The target is azurin iso-2 from Methylomonas sp., a small blue copper protein that carries electrons. The site is a largely hydrophobic patch formed mostly by loops, rich in methionine and edged with small polar residues.

Target sequence: ASCETTVTSGDTMTYSTRSISVPASCAEFTVNFEHKGHMPKTGMGHNWVLAKSADVGDVAKEGAHAGADNNFVTPGDKRVIAFTPIIGGGEKTSVKFKVSALSKDEAYTYFCSYPGHFSMMRGTLKLEE

The binder is an antibody Fv with a heavy chain (HC) and a light chain (LC), starting from this sequence: VH: QVQLVQSGAEVKKPGSSVKVSCKASGYTYIFYAVSWVRQAPGQGLEYLGIIFLVMGYTNYNEKFKGRVTITADKSTSTAYMELSSLRSEDTAVYYCARDDLAPSPDSSGIDVWGQGTMVTVSS VL: DVVMTQSPLSLPVTLGQPASISCRSSQSLLDYDGNTLLYWFQQRPGQSPRRLIYKVSNRASGVPDRFSGSGSGTDFTLKISRVEAEDVGVYYCMQMQQLPYTFGQGTKLEIK

The predicted pose of the binder on its target:
């Protein structure tokens, strides 16, 4: 089991996968995020934001108000476990987070916080033994 | 109840400009894009350009050589298409259309069209 | 720009008979997620266009099942299994793989 994964997106509001499994044996987990489309981030920008599933609605709504300069993530939001910047077509980014931030008793959701993308652009993340 | 309602017909002289409005209702406006398409009498559909409403990105068909400008007013859910330096060949029906960029497999692209606005350019 | 080429441009059809419209793109319309971004629209006389088929073969809501789409690569087809009087109009294919989006020339379907 790898301690990293690659998630891709494009010129629609979709990720390459709907689920991510994080091995409990990893101290840290890396998500490599790629935008394979052609549109700039001002047209079809995407990021990868991780939070508890119960929190994602509020994180997304408050993040929209944080603006593009903050990657549509409220600065200092304790509910956000990890996030990438907003990227556009042809761009790549990554984020690393401590696996100790996850609990096997908790549901996690990753999503795009770009306004209008949250409801359709999301997936589940879970800690695996 | 998704609806796009366009401004009324216009008659213009060559060299002038026209600005067509497209008012949206029945959906959350800023989460979609708006495309503009025209159709000269007896001719096919021709794509003019698009505006993405969150950050205001626009893209235009190069055929129009910088004569087209697409804008939007989020507070009124209204998009505008302005075509300048009008010529007789710009006589056409101008349509706005909503672009649903929702994820596959449910993405339907352009799904709702306005009623069209006839623009006649004559001396 | 992606060039979309339709044939025929004029299609007279006898009521109840099948009709077939071809559309060819100058390049692949495949997107990163495996979908092919080819769409079909119908424009009845005096009306705005309406969506018939999205992503090659998916019928839009409210479109009768006598309409079907197929194709792969750069070659696509719209078929009407049994033409009815209300099918009169102009049919356009459209690519949405890259901006600017582009249409085919249109195929005028008439009852002969």
């Amino acid at each position: 089991a790898s301690c990293e994964t690659t998630v891709t997106s494009g010129d629609t509001m979709t990720y390459s996968t709907r689920s991510i499994s994080v091995p409990a044996s990893c101290a840290e987990f890396t998500v490599n995020f790629e935008h394979k489309g052609h549109m700039p981030k001002t047209g079809m920008g995407h990021n990868w934001v991780l939070a508890k599933s119960a929190d994602v609605g509020d994180v997304a709504k408050e993040g929209a108000h944080a603006g593009a300069d903050n990657n549509f993530v409220t600065p200092g939001d304790k509910r956000v476990i990890a996030f990438t910047p907003i990227i556009g077509g042809g761009e790549k980014t990554s984020v690393k987070f401590k696996v100790s931030a996850l609990s096997k008793d908790e549901a996690y959701t990753y999503f795009c916080s770009y306004p209008g993308h949250f409801s359709m652009m999301r997936g589940t993340l879970k800690l695996e033994e | 109840q998704v609806q796009l309602v366009q401004s009324g017909a216009e008659v213009k002289k060559p060299g002038s400009s026209v600005k067509v409005s497209c008012k949206a209702s029945g959906y959350t406006y800023i989460f979609y894009a708006v495309s503009w398409v025209r159709q000269a009498p007896g001719q096919g559909l021709e794509y003019l350009g698009i505006i993405f409403l969150v950050m205001g990105y626009t893209n235009y068909n190069e055929k129009f050589k910088g004569r087209v400008t697409i804008t939007a007013d989020k507070s009124t859910s209204t998009a505008y298409m302005e075509l300048s330096s009008l010529r007789s060949e710009d006589t056409a029906v101008y349509y706005c259309a909503r672009d649903d960029l929702a994820p596959s497999p449910d993405s339907s692209g352009i799904d709702v069209w306005g009623q069209g606005t006839m623009v006649t350019v004559s001396s | 720009d992606v060039v979309m080429t339709q044939s025929p441009l004029s299609l007279p059809v006898t009521l109840g008979q099948p009709a077939s419209i071809s559309c060819r793109s100058s390049q692949s319309l495949l997107d990163y997620d495996g979908n092919t971004l080819l769409y079909w629209f119908q424009q009845r006389p005096g009306q705005s266009p309406r969506r018939l088929i999205y992503k090659v073969s998916n019928r839009a809501s409210g479109v009768p099942d006598r309409f079907s789409g197929s194709g792969s690569g750069t070659d696509f087809t719209l078929k009407i299994s049994r033409v009815e009087a209300e099918d009169v109009g102009v049919y356009y294919c459209m690519q949405m793989q890259q901006l600017p989006y582009t249409f085919g020339q249109g195929t005028k379907l008439e009852i002969k």

All structures and outcomes here are computed predictions, untested by experiment. Numbering runs sequentially along each chain, and residues without an HC or LC label belong to the target.

At the start, HC Phe52, HC Val54, HC Met55 and HC Tyr57 in CDR-H2 cover the surface around Met39, Thr42, Gly43 and Tyr114, with HC Phe31 nearby on Pro115 and Gly116. CDR-H3 meets Met13, Met44 and Met120. LC Tyr32 lies against Ser9 and Gly10, and LC Leu99 touches Met39.

The first candidate changes HC methionine 55 to glutamate and HC leucine 101 to phenylalanine, and is predicted to bind far more loosely than the start. The methionine rests on Thr42, Ala68 and Tyr114, and the leucine on Met44. The variant has no reliable modelled position, so contacts cannot show whether charge or bulk is responsible.

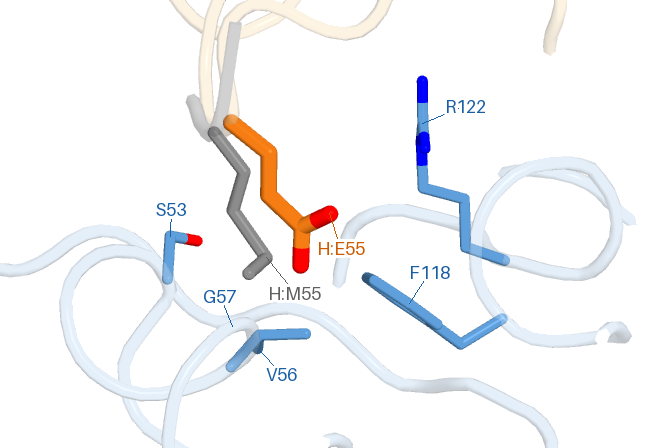
HC methionine 55 to glutamate near target Ser53, Phe118 and Arg122, with the old binder overlaid on the new pose (old side chain gray, new orange, target blue). Here and below, any dashes link polar atoms that lie close in one sampled model; a bond that most other predictions lack is treated as absent in the text.

Pairing HC methionine 55 to glutamate with HC alanine 102 to glycine gives a predicted binding strength that is probably lower than that of the start, still the current lead. Glycine removes the methyl group beside Met120 and frees the backbone, but the pose is too uncertain to interpret.

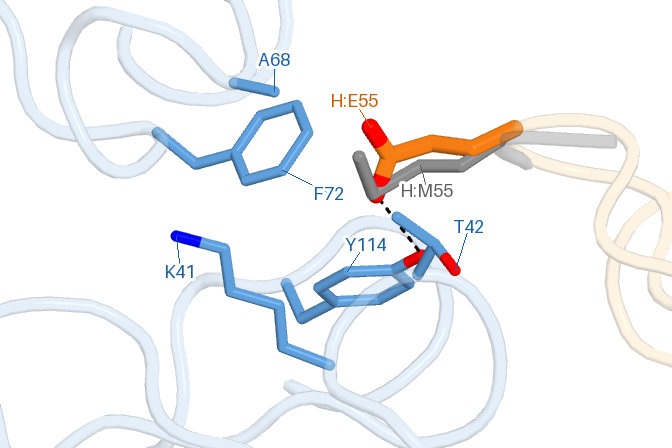
HC methionine 55 to glutamate, with target Thr42, Ala68 and Tyr114.

A candidate changing HC phenylalanine 52 to leucine and HC proline 103 to phenylalanine is expected to lose affinity. It gives up an aromatic ring on Met39 and Gly43, and a compact residue against Met13, Thr14 and Met120. Either could matter, and no dependable pose emerges.

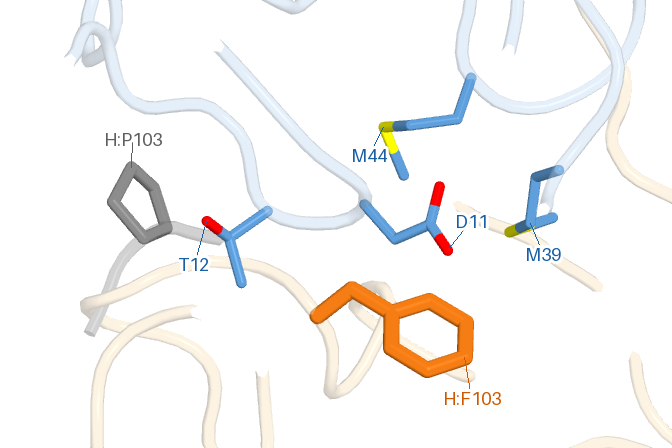
HC proline 103 to phenylalanine, old binder overlaid on the new pose, with target Thr12, Met39 and Met44.

With HC methionine 55 to glutamate, HC alanine 102 to glycine and HC proline 103 to serine, the modelled antibody is seemingly a stronger binder. HC Glu55 leaves Ala68, stays on Thr42 and hydrogen bonds to Tyr114. HC Gly102 only grazes Met13 and Met120, while HC Ser103 keeps the contact with Met13.

Only the serine separates this candidate from the second, so replacing proline helps in this setting, perhaps by letting the loop relax. All three changes enter the current lead.

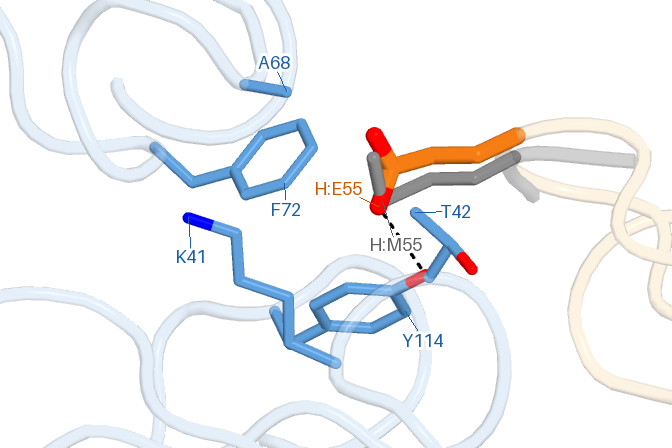
HC methionine 55 to glutamate, with target Lys41, Thr42 and Tyr114.

Changing HC phenylalanine 52 to serine and HC tyrosine 57 to glutamine greatly weakens predicted binding. In the lead, these rings cover Met39, Pro40, Thr42 and Gly43. Smaller polar groups probably cannot replace their broad faces, although the variant cannot be placed with confidence.

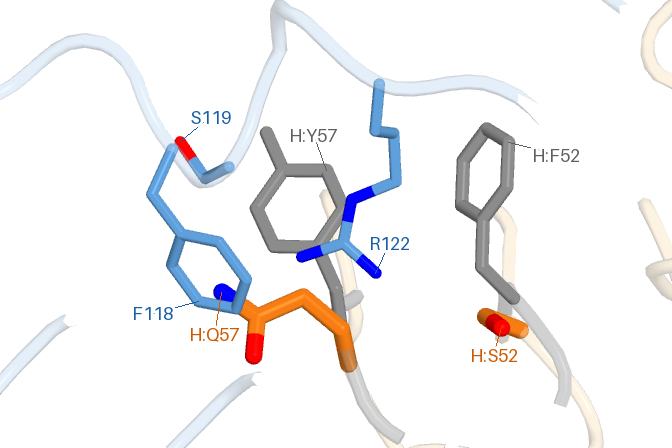
HC phenylalanine 52 to serine and HC tyrosine 57 to glutamine, old binder overlaid on the new pose, with target Phe118, Ser119 and Arg122.

Together, HC valine 54 to isoleucine, HC glycine 102 to methionine and LC aspartate 33 to serine are predicted to weaken binding sharply. The valine sits on Tyr114 and Pro115, the glycine lies near Met13 and Met120, and the aspartate hydrogen bonds to Thr14. Without a trustworthy pose, crowding and a lost hydrogen bond both remain possibilities.

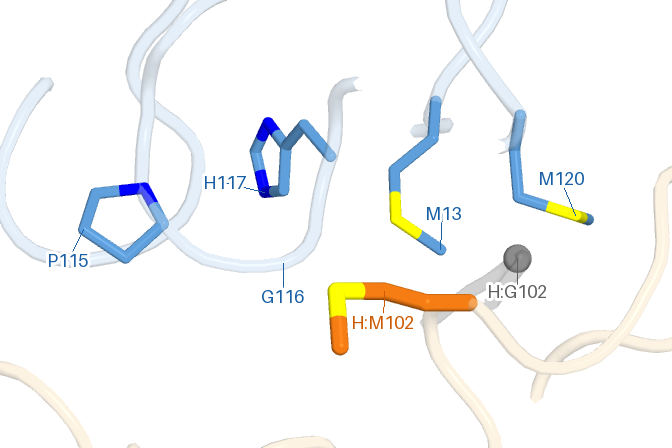
HC glycine 102 to methionine, with target Met13, His117 and Met120.

The sequence containing HC leucine 101 to phenylalanine and HC glycine 102 to asparagine is computed to bind much more loosely. Both changes add bulk where CDR-H3 meets Met13, Met44 and Met120. The loop may lack room for this pair, but there is no settled pose to confirm it.

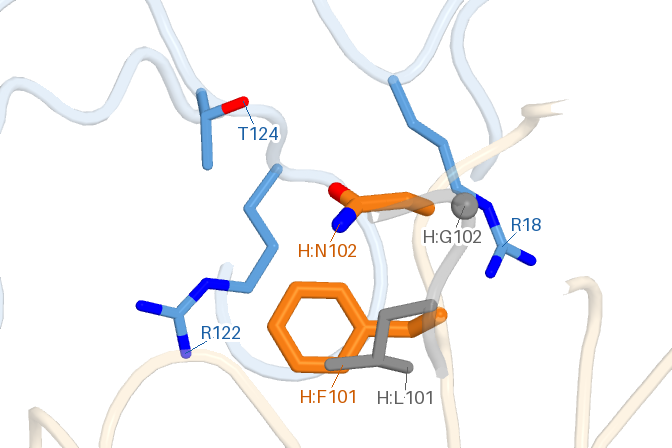
HC leucine 101 to phenylalanine and HC glycine 102 to asparagine, old binder overlaid on the new pose, with target Arg18, Arg122 and Thr124.

For HC serine 104 to aspartate with LC tyrosine 32 to phenylalanine, predicted binding strength seems level with the current lead. The LC ring trades a hydrogen bond to Thr8 and contact with Lys36 for packing along Thr8 to Gly10 and Thr14 to Ser16. HC position 104 loses its faint touch on Met120, and HC Ser103 leaves Met13. Gains and losses may cancel, and the lead stands.

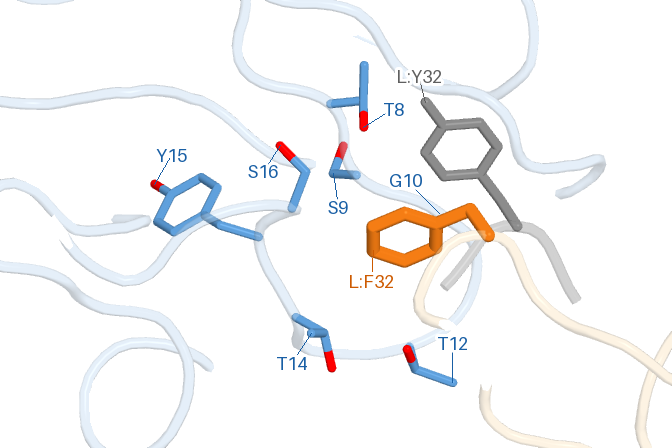
LC tyrosine 32 to phenylalanine, with target Thr8 to Gly10 and Thr14 to Ser16.

The candidate combining HC leucine 101 to phenylalanine with HC serine 104 to aspartate is expected to gain affinity. HC Phe101 keeps Met44, adds Met39 and makes a backbone-to-backbone hydrogen bond with Met13. HC Phe52 also reaches Met44, while HC Ser103 leaves Met13 and HC Asp104 has no lasting contact.

Aromatic rings pack well against methionine, which may explain the gain, though neither change is tested alone. The same phenylalanine appears in two earlier losses, so its value seems to depend on the accompanying residues. Both changes are carried forward.

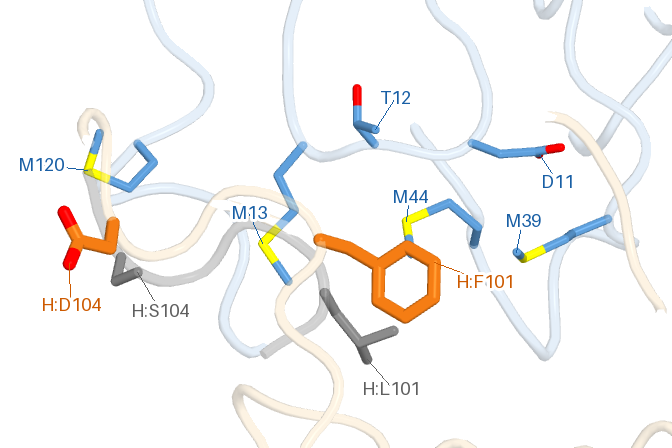
HC leucine 101 to phenylalanine and HC serine 104 to aspartate, with target Met13, Met39, Met44 and Met120.

Changing HC aspartate 100 to serine and LC tyrosine 32 to phenylalanine slightly strengthens predicted binding. The serine brushes Met13, where the aspartate has no stable contact. The LC ring gives up Lys36 and a hydrogen bond to Thr14, again spreading along Thr8 to Gly10 and Thr14 to Ser16. HC Phe31 gains Pro115 as HC Phe52 loses Met44. These trades may explain why the benefit is small, and both changes join the lead.

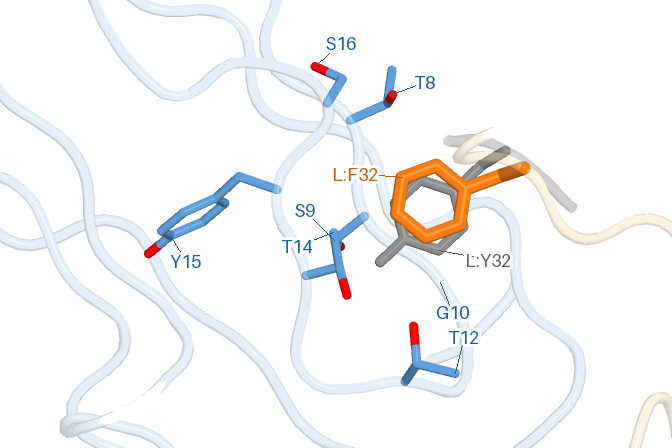
LC tyrosine 32 to phenylalanine, with target Ser9, Gly10, Thr14 and Tyr15.

Next, HC alanine 33 to proline and HC aspartate 99 to valine are predicted to strengthen binding greatly. Neither position holds a target contact before or after, so contacts do not explain the result. One possibility is that the pair steadies the binding loops from behind. This candidate becomes the current lead.

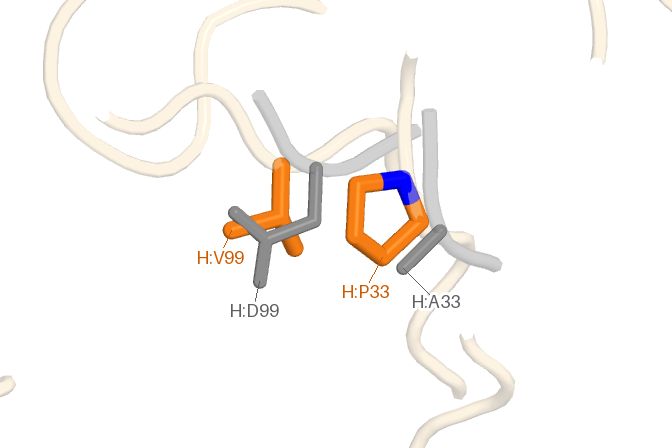
HC alanine 33 to proline and HC aspartate 99 to valine, with no target residue close enough to show.

The sequence with HC phenylalanine 52 to tyrosine and HC glutamate 55 to tyrosine is predicted to bind far more loosely. HC Tyr52 keeps Met39 and Gly43. HC Tyr55 spreads onto Lys41, Ala68 and Phe72 but loses the hydrogen bond to Tyr114. Elsewhere, HC Phe101 loses Met13, and LC Phe32 loses Thr8 and Thr14. A bulkier CDR-H2 may gain local contact while tilting the rest of the binder away.

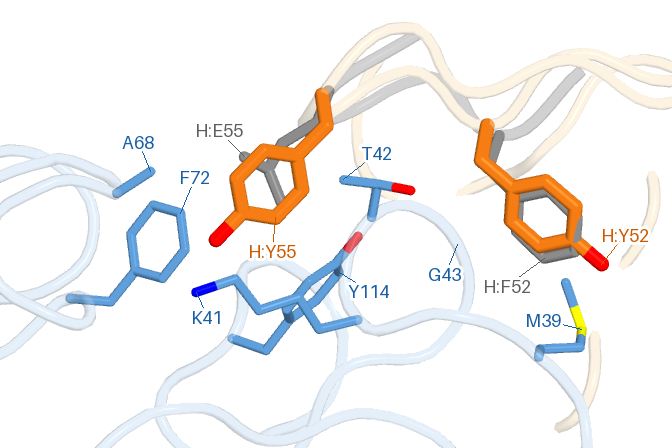
HC phenylalanine 52 to tyrosine and HC glutamate 55 to tyrosine, with target Met39, Thr42, Phe72 and Tyr114.

With HC phenylalanine 52 to leucine and HC tyrosine 57 to leucine, computed binding strength seems far lower than for the current lead. No convincing pose remains. Leucine is hydrophobic too, so the surface from Met39 to Gly43 may need the flat shape of a ring at one or both positions.

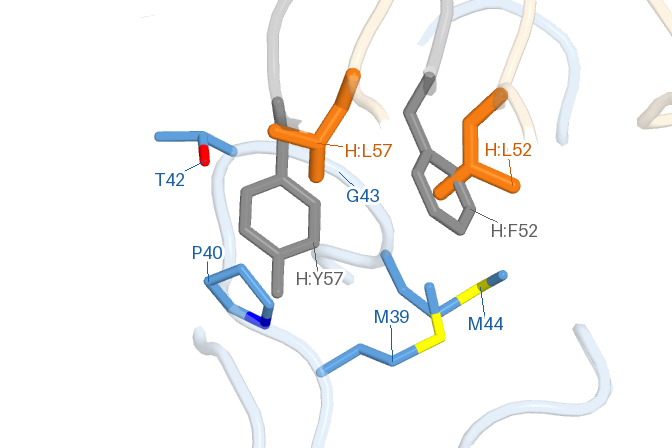
HC phenylalanine 52 to leucine and HC tyrosine 57 to leucine, with target Met39, Pro40 and Gly43.

A candidate changing HC phenylalanine 101 to isoleucine, HC serine 103 to glutamine and LC phenylalanine 32 to histidine is expected to lose affinity. HC Ile101 touches Met44 and hydrogen bonds to the Met13 backbone, but lacks the ring's packing on Thr12 and Met13. HC Gln103 reaches Met13. LC His32 bonds to the backbone of Ser9 and Gly10 while leaving Thr14 to Ser16. The new hydrogen bonds apparently do not repay the lost packing.

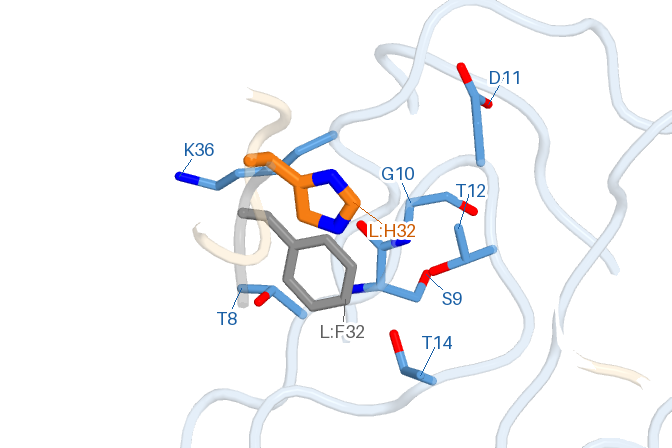
LC phenylalanine 32 to histidine, with target Ser9, Gly10 and Lys36.

Modelled with HC proline 33 to alanine, HC glutamate 55 to methionine and LC phenylalanine 32 to serine, the antibody seems about as strong a binder as the current lead. HC Ala33 stays off the target, HC Met55 exchanges the Tyr114 hydrogen bond for contact with Ala68, and LC Ser32 replaces broad packing with a bond to the Lys36 backbone. Contacts gained elsewhere, with Met13, Phe72 and Met120, may offset the losses. None of these changes is kept.

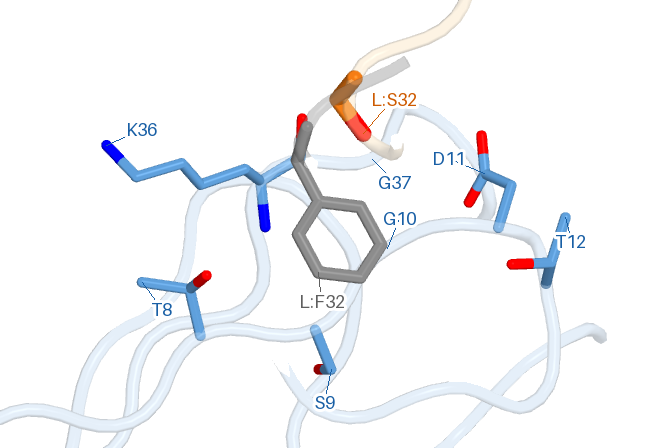
LC phenylalanine 32 to serine, with target Gly10, Lys36 and Gly37.

The best design overall is the candidate that introduces HC Pro33 and HC Val99, predicted to bind far more strongly than the start: VH: QVQLVQSGAEVKKPGSSVKVSCKASGYTYIFYPVSWVRQAPGQGLEYLGIIFLVEGYTNYNEKFKGRVTITADKSTSTAYMELSSLRSEDTAVYYCARVSFGSDPDSSGIDVWGQGTMVTVSS VL: DVVMTQSPLSLPVTLGQPASISCRSSQSLLDFDGNTLLYWFQQRPGQSPRRLIYKVSNRASGVPDRFSGSGSGTDFTLKISRVEAEDVGVYYCMQMQQLPYTFGQGTKLEIK

It also carries HC Glu55, HC Ser100, HC Phe101, HC Gly102, HC Ser103, HC Asp104 and LC Phe32, and its interface is modelled with confidence.

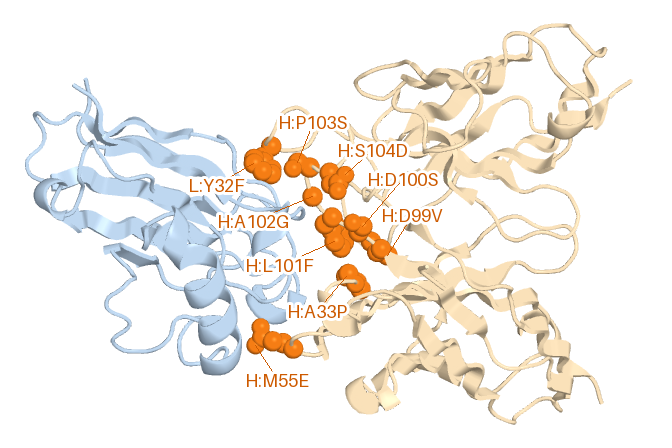
The final complex, with the target pale blue, the binder pale orange and side chains that differ from the start as orange spheres.

Against this target, the predictions favor aromatic rings over the methionine-rich patch: HC Phe52 and HC Tyr57 around Met39 to Gly43, and HC Phe101 on Thr12, Met13 and Met44. HC Phe31, HC Val54 and LC Leu99 supply further nonpolar contact. HC position 55 suits a flexible glutamate or methionine beside Tyr114. LC position 32 packs broadly as phenylalanine, though alternatives are tolerated in some combinations.

The predictions also favor small residues at HC positions 102 and 103, and the pairing of HC Pro33 with HC Val99 behind the interface. They disfavor replacing the CDR-H2 rings, placing tyrosine at both HC positions 52 and 55, and enlarging HC Gly102, although each of these warnings rests on changes made in combination.